Fitting an antibody to a DUF503 protein

Exposed strands pose an awkward chemical problem: greasy side chains, charges and backbone hydrogen-bonding groups lie close together, and each needs a different partner. This site, on a DUF503 domain-containing protein from Calditerrivibrio nitroreducens, combines such strands with a helix and a loop. Every structure and outcome here is computed, and none of these binders has been made or tested.

Target: MLIGSLLLKMNIPAARTLKDKRSVINSLKAKLRNKFNVSVAEVGDKDFWQSAEIAIVVVGDESALIDSQLQEVIKFVENTRDAFIVDIQQEIF

Starting antibody Fv: VH: EVQLQQSGAELVKPGASVKLSCTASGFTITLRNIHWVKQRPEKGLEWIGRIIPVIGKTKYDPKFQDKATITADTSSNTAYLQLSSLTSEDTAVYYCAGTKNWAMGYWGQGTTLTVSS VL: DIQMTQSPASLSASVGETVTITCRASGNVYDDLAWYQQKQGKSPQLLVYNTNKLADGVPSRFSGSGSGTQYSLKINSLQPEDFGSYYCQHGGSGVITFGGGTKLEIK

This is the structural model for those sequences.
Amino acid sequence: MLIGSLLLKMNIPAARTLKDKRSVINSLKAKLRNKFNVSVAEVGDKDFWQSAEIAIVVVGDESALIDSQLQEVIKFVENTRDAFIVDIQQEIF
Amino acid sequence: EVQLQQSGAELVKPGASVKLSCTASGFTITLRNIHWVKQRPEKGLEWIGRIIPVIGKTKYDPKFQDKATITADTSSNTAYLQLSSLTSEDTAVYYCAGTKNWAMGYWGQGTTLTVSS
Amino acid sequence: DIQMTQSPASLSASVGETVTITCRASGNVYDDLAWYQQKQGKSPQLLVYNTNKLADGVPSRFSGSGSGTQYSLKINSLQPEDFGSYYCQHGGSGVITFGGGTKLEIK
């Protein structure tokens, strides 16, 4: 059993309140859960208006398949127009 | 082991261009930011910019916007720094670095570029 | 863009002493601050990330602290292998800035 983790640092430039950010991030989390078999949570920058750190976790039995799934997640997130990827960090366990 | 292996030293004439490479082993560059950092002799570190290779997205320090072009080839696991219109002020060691813990946790060995007439 | 002011620019100290290097940011960097060590002729190496977390393999005599706009790196019981240059770095908003560096020399 292998566990793939993906950390995304996100910028939400249109957010002017924490409520604006949470709306964008909650929508993104819902879309990710609907599109992919993943666990997703906001894990950092929770009190910042225009910044969020999102964790995404998958399980699998091959690292190449986990890598491919996480690449598709990243491409899906990049196609959203409400939030922008600033930095990416990935581990497989 | 994780390694970033950079291309060898370059001696070039003013006005030319050069393309430096940074090849990763032990991880894929696709899912990490790759940074380029300049250090002139006996000077500090200057951030040039970075690429997110999986999406091809770049960001530069404004003072390097017209000097540097960062690219990546995910199939060869290699990032590149192209420097144009070289002058003596471009003489420096250039490092590539990969993200770990939201910081530059993996560093290449550096490439020395000498711009001399 | 956030500017980093690092001090002192150079520092002489004896083995066994405790030294402190500071970085001041022109705006809040939200604890997104790292410290690097560079020995002469070598690549920089990460010492501290996220203000106070030690990178793997870094001795516990190194510690980071700070918040808001003011951050510090402390080296307890200075060893001969600790001399070299030290740089702070913030990673906020996508443009990254290093401090000007501190050259630590053995007295």
């Amino acid at each position: 059993m292998l566990i793939g983790s993906l950390l995304l640092k996100m910028n939400i430039p249109a957010a002017r309140t924490l409520k604006d950010k949470r709306s964008v991030i909650n929508s993104l989390k819902a879309k990710l859960r609907n599109k992919f078999n993943v666990s997703v949570a906001e894990v950092g920058d929770k009190d910042f208006w225009q910044s969020a750190e999102i964790a995404i976790v998958v399980v699998g039995d091959e690292s190449a398949l986990i890598d491919s799934q996480l690449q598709e997640v990243i491409k899906f997130v990049e196609n959203t127009r409400d939030a922008f990827i600033v930095d990416i960090q990935q581990e497989i366990f | 082991e994780v390694q970033l292996q950079q291309s060898g030293a370059e001696l070039v004439k003013p006005g030319a261009s050069v393309k430096l490479s940074c090849t990763a082993s032990g991880f894929t560059i696709t899912l990490r930011n790759i940074h380029w950092v300049k250090q002139r002799p006996e000077k500090g570190l200057e951030w040039i910019g970075r690429i997110i290779p999986v999406i091809g997205k770049t960001k530069y320090d404004p003072k390097f916007q017209d000097k540097a072009t960062i690219t990546a080839d995910t199939s060869s696991n290699t990032a590149y720094l192209q420097l144009s219109s070289l002058t003596s002020e471009d003489t420096a060691v250039y490092y590539c670095a990969g993200t770990k813990n939201w910081a530059m946790g993996y560093w290449g060995q550096g490439t020395t570029l000498t711009v001399s007439s | 863009d956030i500017q980093m002011t690092q001090s002192p620019a150079s520092l002489s100290a004896s083995v066994g002493e405790t030294v402190t290097i500071t970085c001041r940011a022109s705006g809040n960097v939200y604890d997104d601050l790292a410290w690097y060590q560079q020995k002469q002729g070598k690549s920089p190496q990460l010492l501290v990330y996220n203000t106070n977390k030690l990178a793997d393999g870094v001795p516990s005599r190194f510690s980071g602290s700070g918040s808001g706009t003011q951050y510090s790196l402390k080296i307890n019981s200075l060893q001969p292998e600790d001399f070299g240059s030290y740089y702070c770095q913030h990673g906020g908003s996508g443009v990254i800035t290093f401090g000007g560096g501190t050259k630590l020399e053995i007295k």

Numbering runs sequentially along each chain. Antibody residues are marked heavy-chain or light-chain, and all others belong to the target. Each variant is compared with the baseline, the best design so far.

Problem: What is the verdict on heavy-chain R32N/K100F?

Solution: Neutral. Predicted binding is about unchanged. Heavy-chain Asn32 gives up the arginine's hydrogen bond to the Gln90 backbone, while heavy-chain Phe100, like the lysine, only grazes Gln89. Neither replacement is kept.

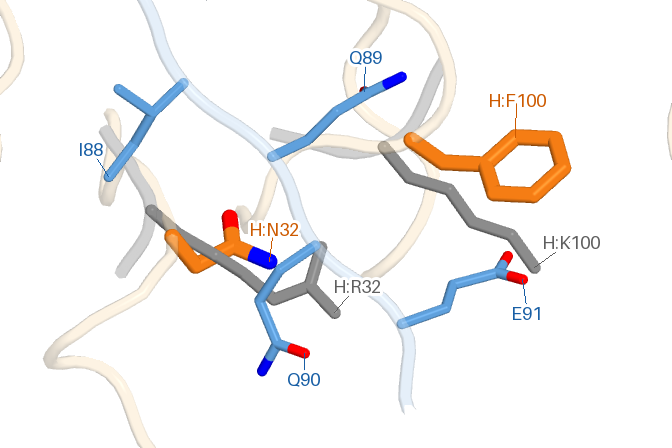
Heavy-chain R32N/K100F near Gln89 and Gln90, with old side chains gray, new ones orange and target residues blue. The close-ups each come from a single predicted structure, whose polar contacts are dashed; some don't hold up in repeat predictions, and the text doesn't count them.

Problem: Is the heavy-chain K57Y version a better binder than the baseline?

Solution: No, it is predicted to be poorer. Heavy-chain Lys57 hydrogen-bonds to the Ile85 backbone, a job a rigid ring may do less well. The variant has no reliable pose to check this against.

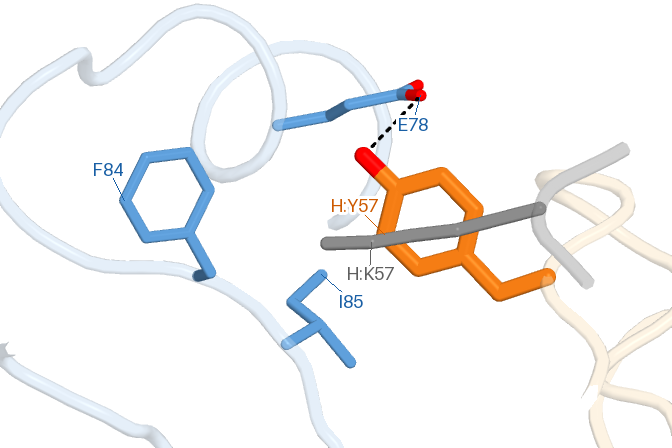
Heavy-chain K57Y near Glu78, Phe84 and Ile85.

Problem: True or false: heavy-chain I55Y/W102H boosts affinity.

Solution: False; predicted affinity falls sharply. In the baseline, heavy-chain Ile55 rests against Glu78, and heavy-chain Trp102 covers Leu7, Leu8 and Asp87 through Gln89. A smaller, more polar histidine may cover this patch poorly, but the pose is uncertain and either replacement could be responsible.

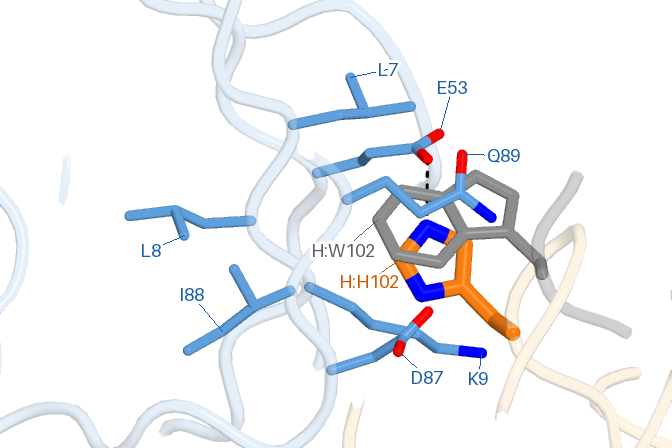
Heavy-chain W102H near Leu7, Leu8 and Asp87 through Gln89.

Problem: How does light-chain S93L fare?

Solution: Very favourably, with much stronger predicted binding. The serine makes no steady contact, whereas the leucine nestles against Lys9, Asn11, Phe48, Gln50 and Ser51. Burying this unused surface probably outweighs the loss of two hydrogen bonds to the Ile85 and Val86 backbone. Heavy-chain Thr99 also gains a bond to Asp87. This variant becomes the baseline.

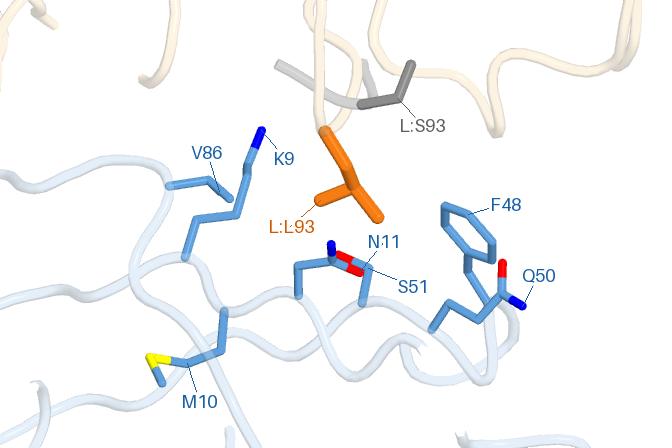
Light-chain S93L near Lys9, Asn11, Phe48, Gln50 and Ser51.

Problem: Does heavy-chain K57D/T99I/N101I make a better binder?

Solution: No, a far poorer one is predicted, with no dependable pose. Heavy-chain Lys57 pairs with Glu78 in this baseline, so aspartate would likely turn attraction into repulsion. Isoleucine cannot reproduce heavy-chain Thr99's hydrogen bond to Asp87, and heavy-chain Asn101's backbone bond to Gln89 may be disturbed too.

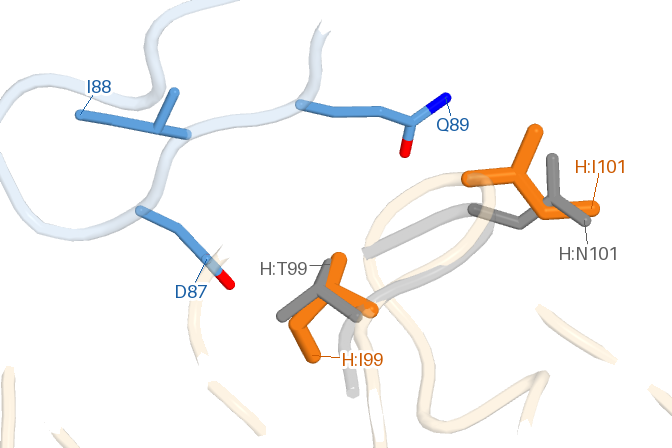
Heavy-chain T99I/N101I near Asp87, Ile88 and Gln89.

Problem: True or false: heavy-chain T30D/L31S/I55L raises affinity.

Solution: True; predicted affinity rises greatly. Heavy-chain Ser31 gives up the leucine's packing on Gln71 and Ile74 but forms a backbone-to-backbone hydrogen bond with Gln90, perhaps because a small residue can approach more closely. Heavy-chain Leu55 reaches Ile74 and Ile85 as well as Glu78. Heavy-chain Asp30 only brushes the target, and heavy-chain Arg32 and Thr99 lose their hydrogen bonds. The credit cannot be divided, and all three replacements enter the baseline.

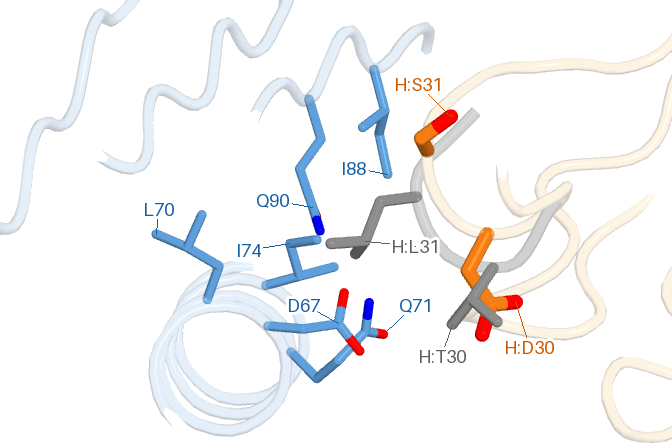
Heavy-chain T30D/L31S near Gln71, Ile74 and Gln90.

Problem: What is the verdict on heavy-chain G105A with light-chain D32E?

Solution: Favourable: predicted binding improves. Light-chain Asp32 pairs only with Lys9, while the longer glutamate also reaches Lys46, though it lies near the like-charged Glu53. Light-chain Asn50 gains a hydrogen bond to Lys46. Heavy-chain position 105 makes no steady contact before or after, but an indirect effect is possible. Both replacements join the baseline.

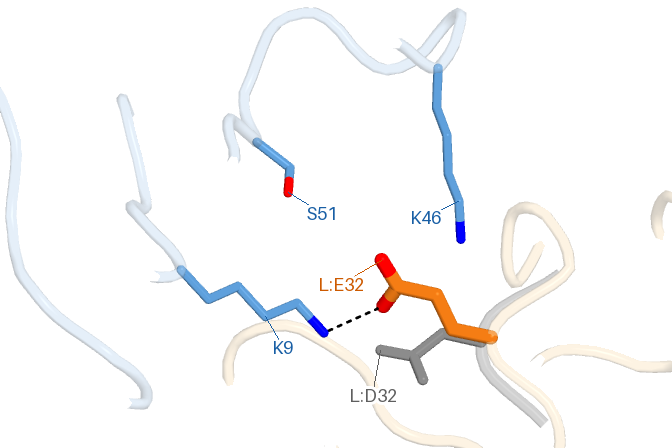
Light-chain D32E near Lys9, Lys46 and Ser51.

Problem: Is the heavy-chain K100Y/W102F version a better binder than the baseline?

Solution: No, they are predicted to be on par. Heavy-chain Phe102 keeps much of the tryptophan's packing but loses Ile88, Gln89 and a hydrogen bond to Glu53. Heavy-chain Tyr100 now leans on Gln89, and new bonds to the Ile88 and Gln90 backbone may offset the losses. The baseline stands.

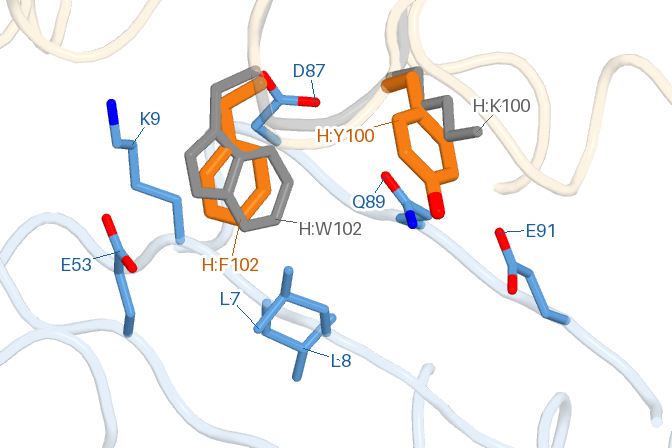
Heavy-chain K100Y/W102F near Leu7, Lys9, Glu53 and Gln89.

Problem: True or false: heavy-chain L55G/W102Y with light-chain E32Y boosts affinity.

Solution: False; predicted affinity drops steeply. Heavy-chain Gly55 has no side chain to cover Ile74 and Ile85. Heavy-chain Tyr102 keeps the Glu53 bond but covers less surface, and light-chain Tyr32 trades two salt bridges for packing and a hydrogen bond to Asp45. Any of these could contribute.

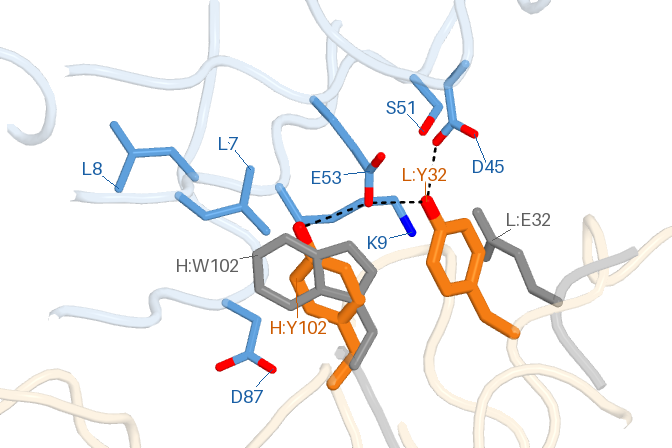
Heavy-chain W102Y and light-chain E32Y near Leu7, Lys9, Asp45 and Glu53.

Problem: How does heavy-chain W102F with light-chain G92D fare?

Solution: Neutral, with predicted binding about the same. Heavy-chain Phe102 again holds Leu7, Leu8, Lys9, Glu53 and Asp87, suggesting that phenylalanine can stand in for tryptophan. Light-chain Asp92, like the glycine, only skims Lys9 and forms no salt bridge. Neither is kept.

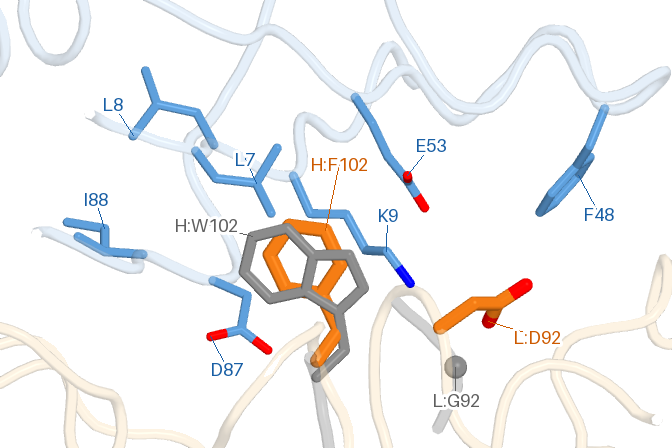
Heavy-chain W102F and light-chain G92D near Leu7, Lys9, Phe48 and Glu53.

Problem: Does heavy-chain R32T make a better binder?

Solution: No, it is predicted to be far poorer. Heavy-chain Arg32 forms a salt bridge with Glu91 in this baseline, while the short, neutral threonine just grazes Ile88. The starting design lacks that bridge, which may explain why it tolerates losing the arginine.

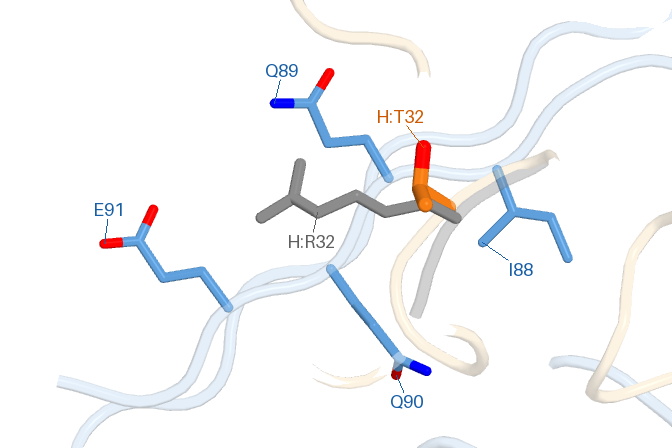
Heavy-chain R32T near Ile88 and Glu91.

Problem: True or false: heavy-chain N33L raises affinity.

Solution: False; predicted affinity goes far down. Heavy-chain Asn33 hydrogen-bonds to Asp87 and the Val86 backbone. Leucine sits against Asp87 and Ile88 but makes neither bond, probably leaving polar groups covered without partners.

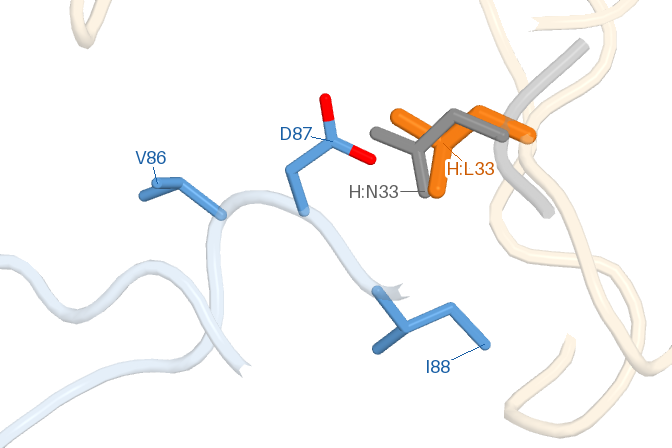
Heavy-chain N33L near Val86, Asp87 and Ile88.

Problem: What is the verdict on heavy-chain K57N/T99M/K100I?

Solution: Unfavourable, with much weaker predicted binding. Heavy-chain Asn57 offers Glu78 a hydrogen bond in place of a salt bridge and lets go of the Ile85 backbone. Heavy-chain Met99 remains marginal, and heavy-chain Ile100 adds packing on Gln89. The lost charge pair is a plausible cause, though it is not isolated.

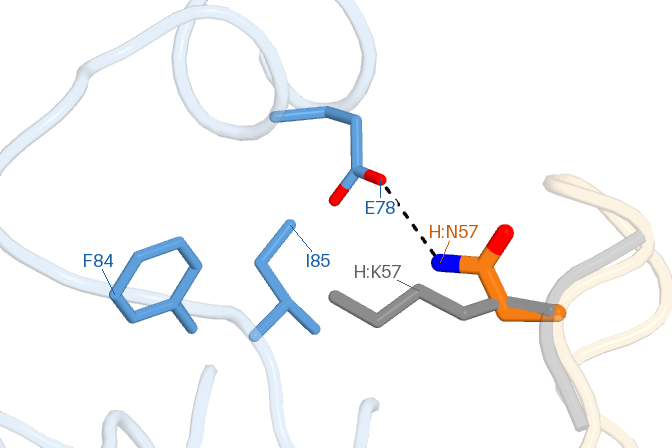
Heavy-chain K57N near Glu78, Phe84 and Ile85.

Problem: Is the version with heavy-chain R32A/K57L and light-chain E32Q a better binder than the baseline?

Solution: No, it is predicted to be much poorer. The three neutral replacements remove salt bridges to Glu91, Glu78, Lys9 and Lys46. Light-chain Gln32 finds a hydrogen bond to Asp45, apparently too little compensation.

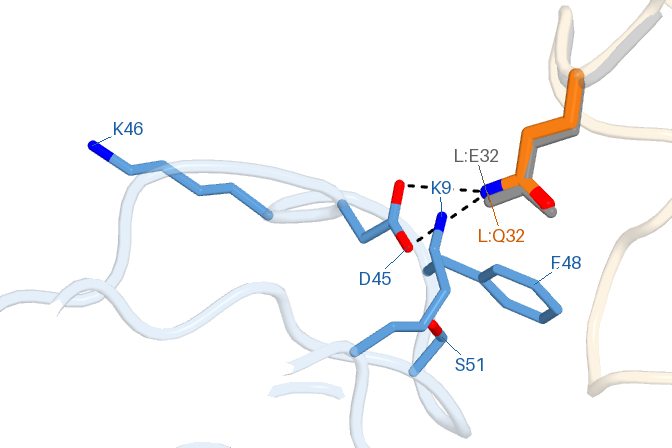
Light-chain E32Q near Lys9, Asp45 and Lys46.

Problem: True or false: heavy-chain L55E boosts affinity.

Solution: False; predicted affinity falls a long way. The glutamate still lies against Ile74 and Glu78, but it loses the leucine's contact with Ile85 and brings negative charge beside Glu78. Repulsion and poorer nonpolar packing are the likely costs.

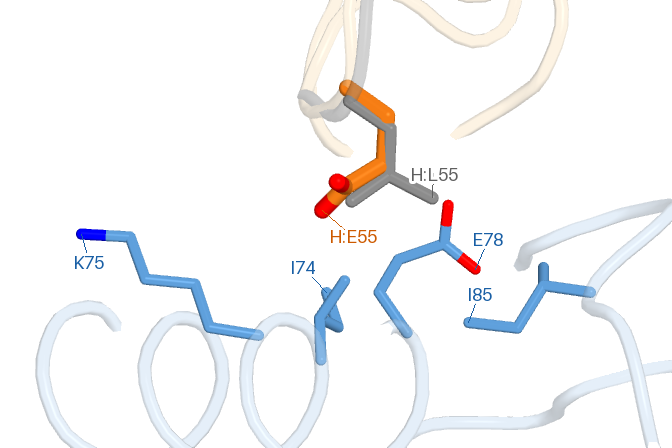
Heavy-chain L55E near Ile74, Glu78 and Ile85.

The best design carries heavy-chain T30D/L31S/I55L/G105A and light-chain D32E/S93L. Its interface is modelled with confidence, and it is predicted to bind far better than the start.

Final design: VH: EVQLQQSGAELVKPGASVKLSCTASGFTIDSRNIHWVKQRPEKGLEWIGRIIPVLGKTKYDPKFQDKATITADTSSNTAYLQLSSLTSEDTAVYYCAGTKNWAMAYWGQGTTLTVSS VL: DIQMTQSPASLSASVGETVTITCRASGNVYDELAWYQQKQGKSPQLLVYNTNKLADGVPSRFSGSGSGTQYSLKINSLQPEDFGSYYCQHGGLGVITFGGGTKLEIK

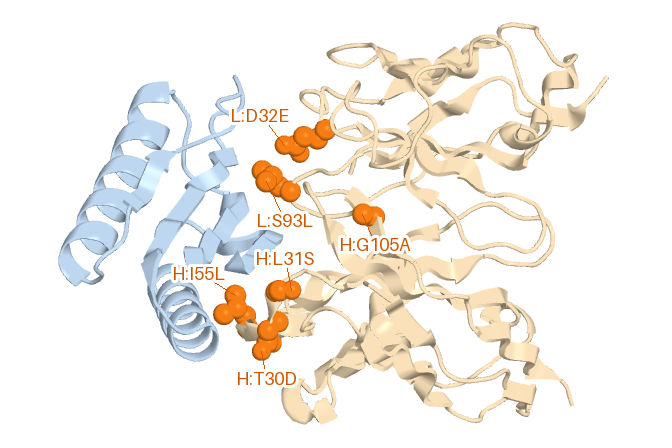
The final complex, with the target pale blue, the binder pale orange and the changed side chains as orange spheres.

The predictions favour nonpolar cover in three places: leucine at light-chain 93 against Phe48 and its neighbours, leucine at heavy-chain 55 against Ile74 and Ile85, and tryptophan or phenylalanine at heavy-chain 102 over Leu7 and Leu8. Along the strand, they favour hydrogen bonding from heavy-chain Asn33 to Val86 and Asp87, and from the backbone of a small residue at heavy-chain 31 to Gln90.

They also favour matched charges: heavy-chain Arg32 with Glu91, heavy-chain Lys57 with Glu78, and light-chain Glu32 with Lys9 and Lys46. Avoid neutralising these pairs, placing an acid beside Glu78, or covering Asp87 with a nonpolar side chain at the expense of its hydrogen bond.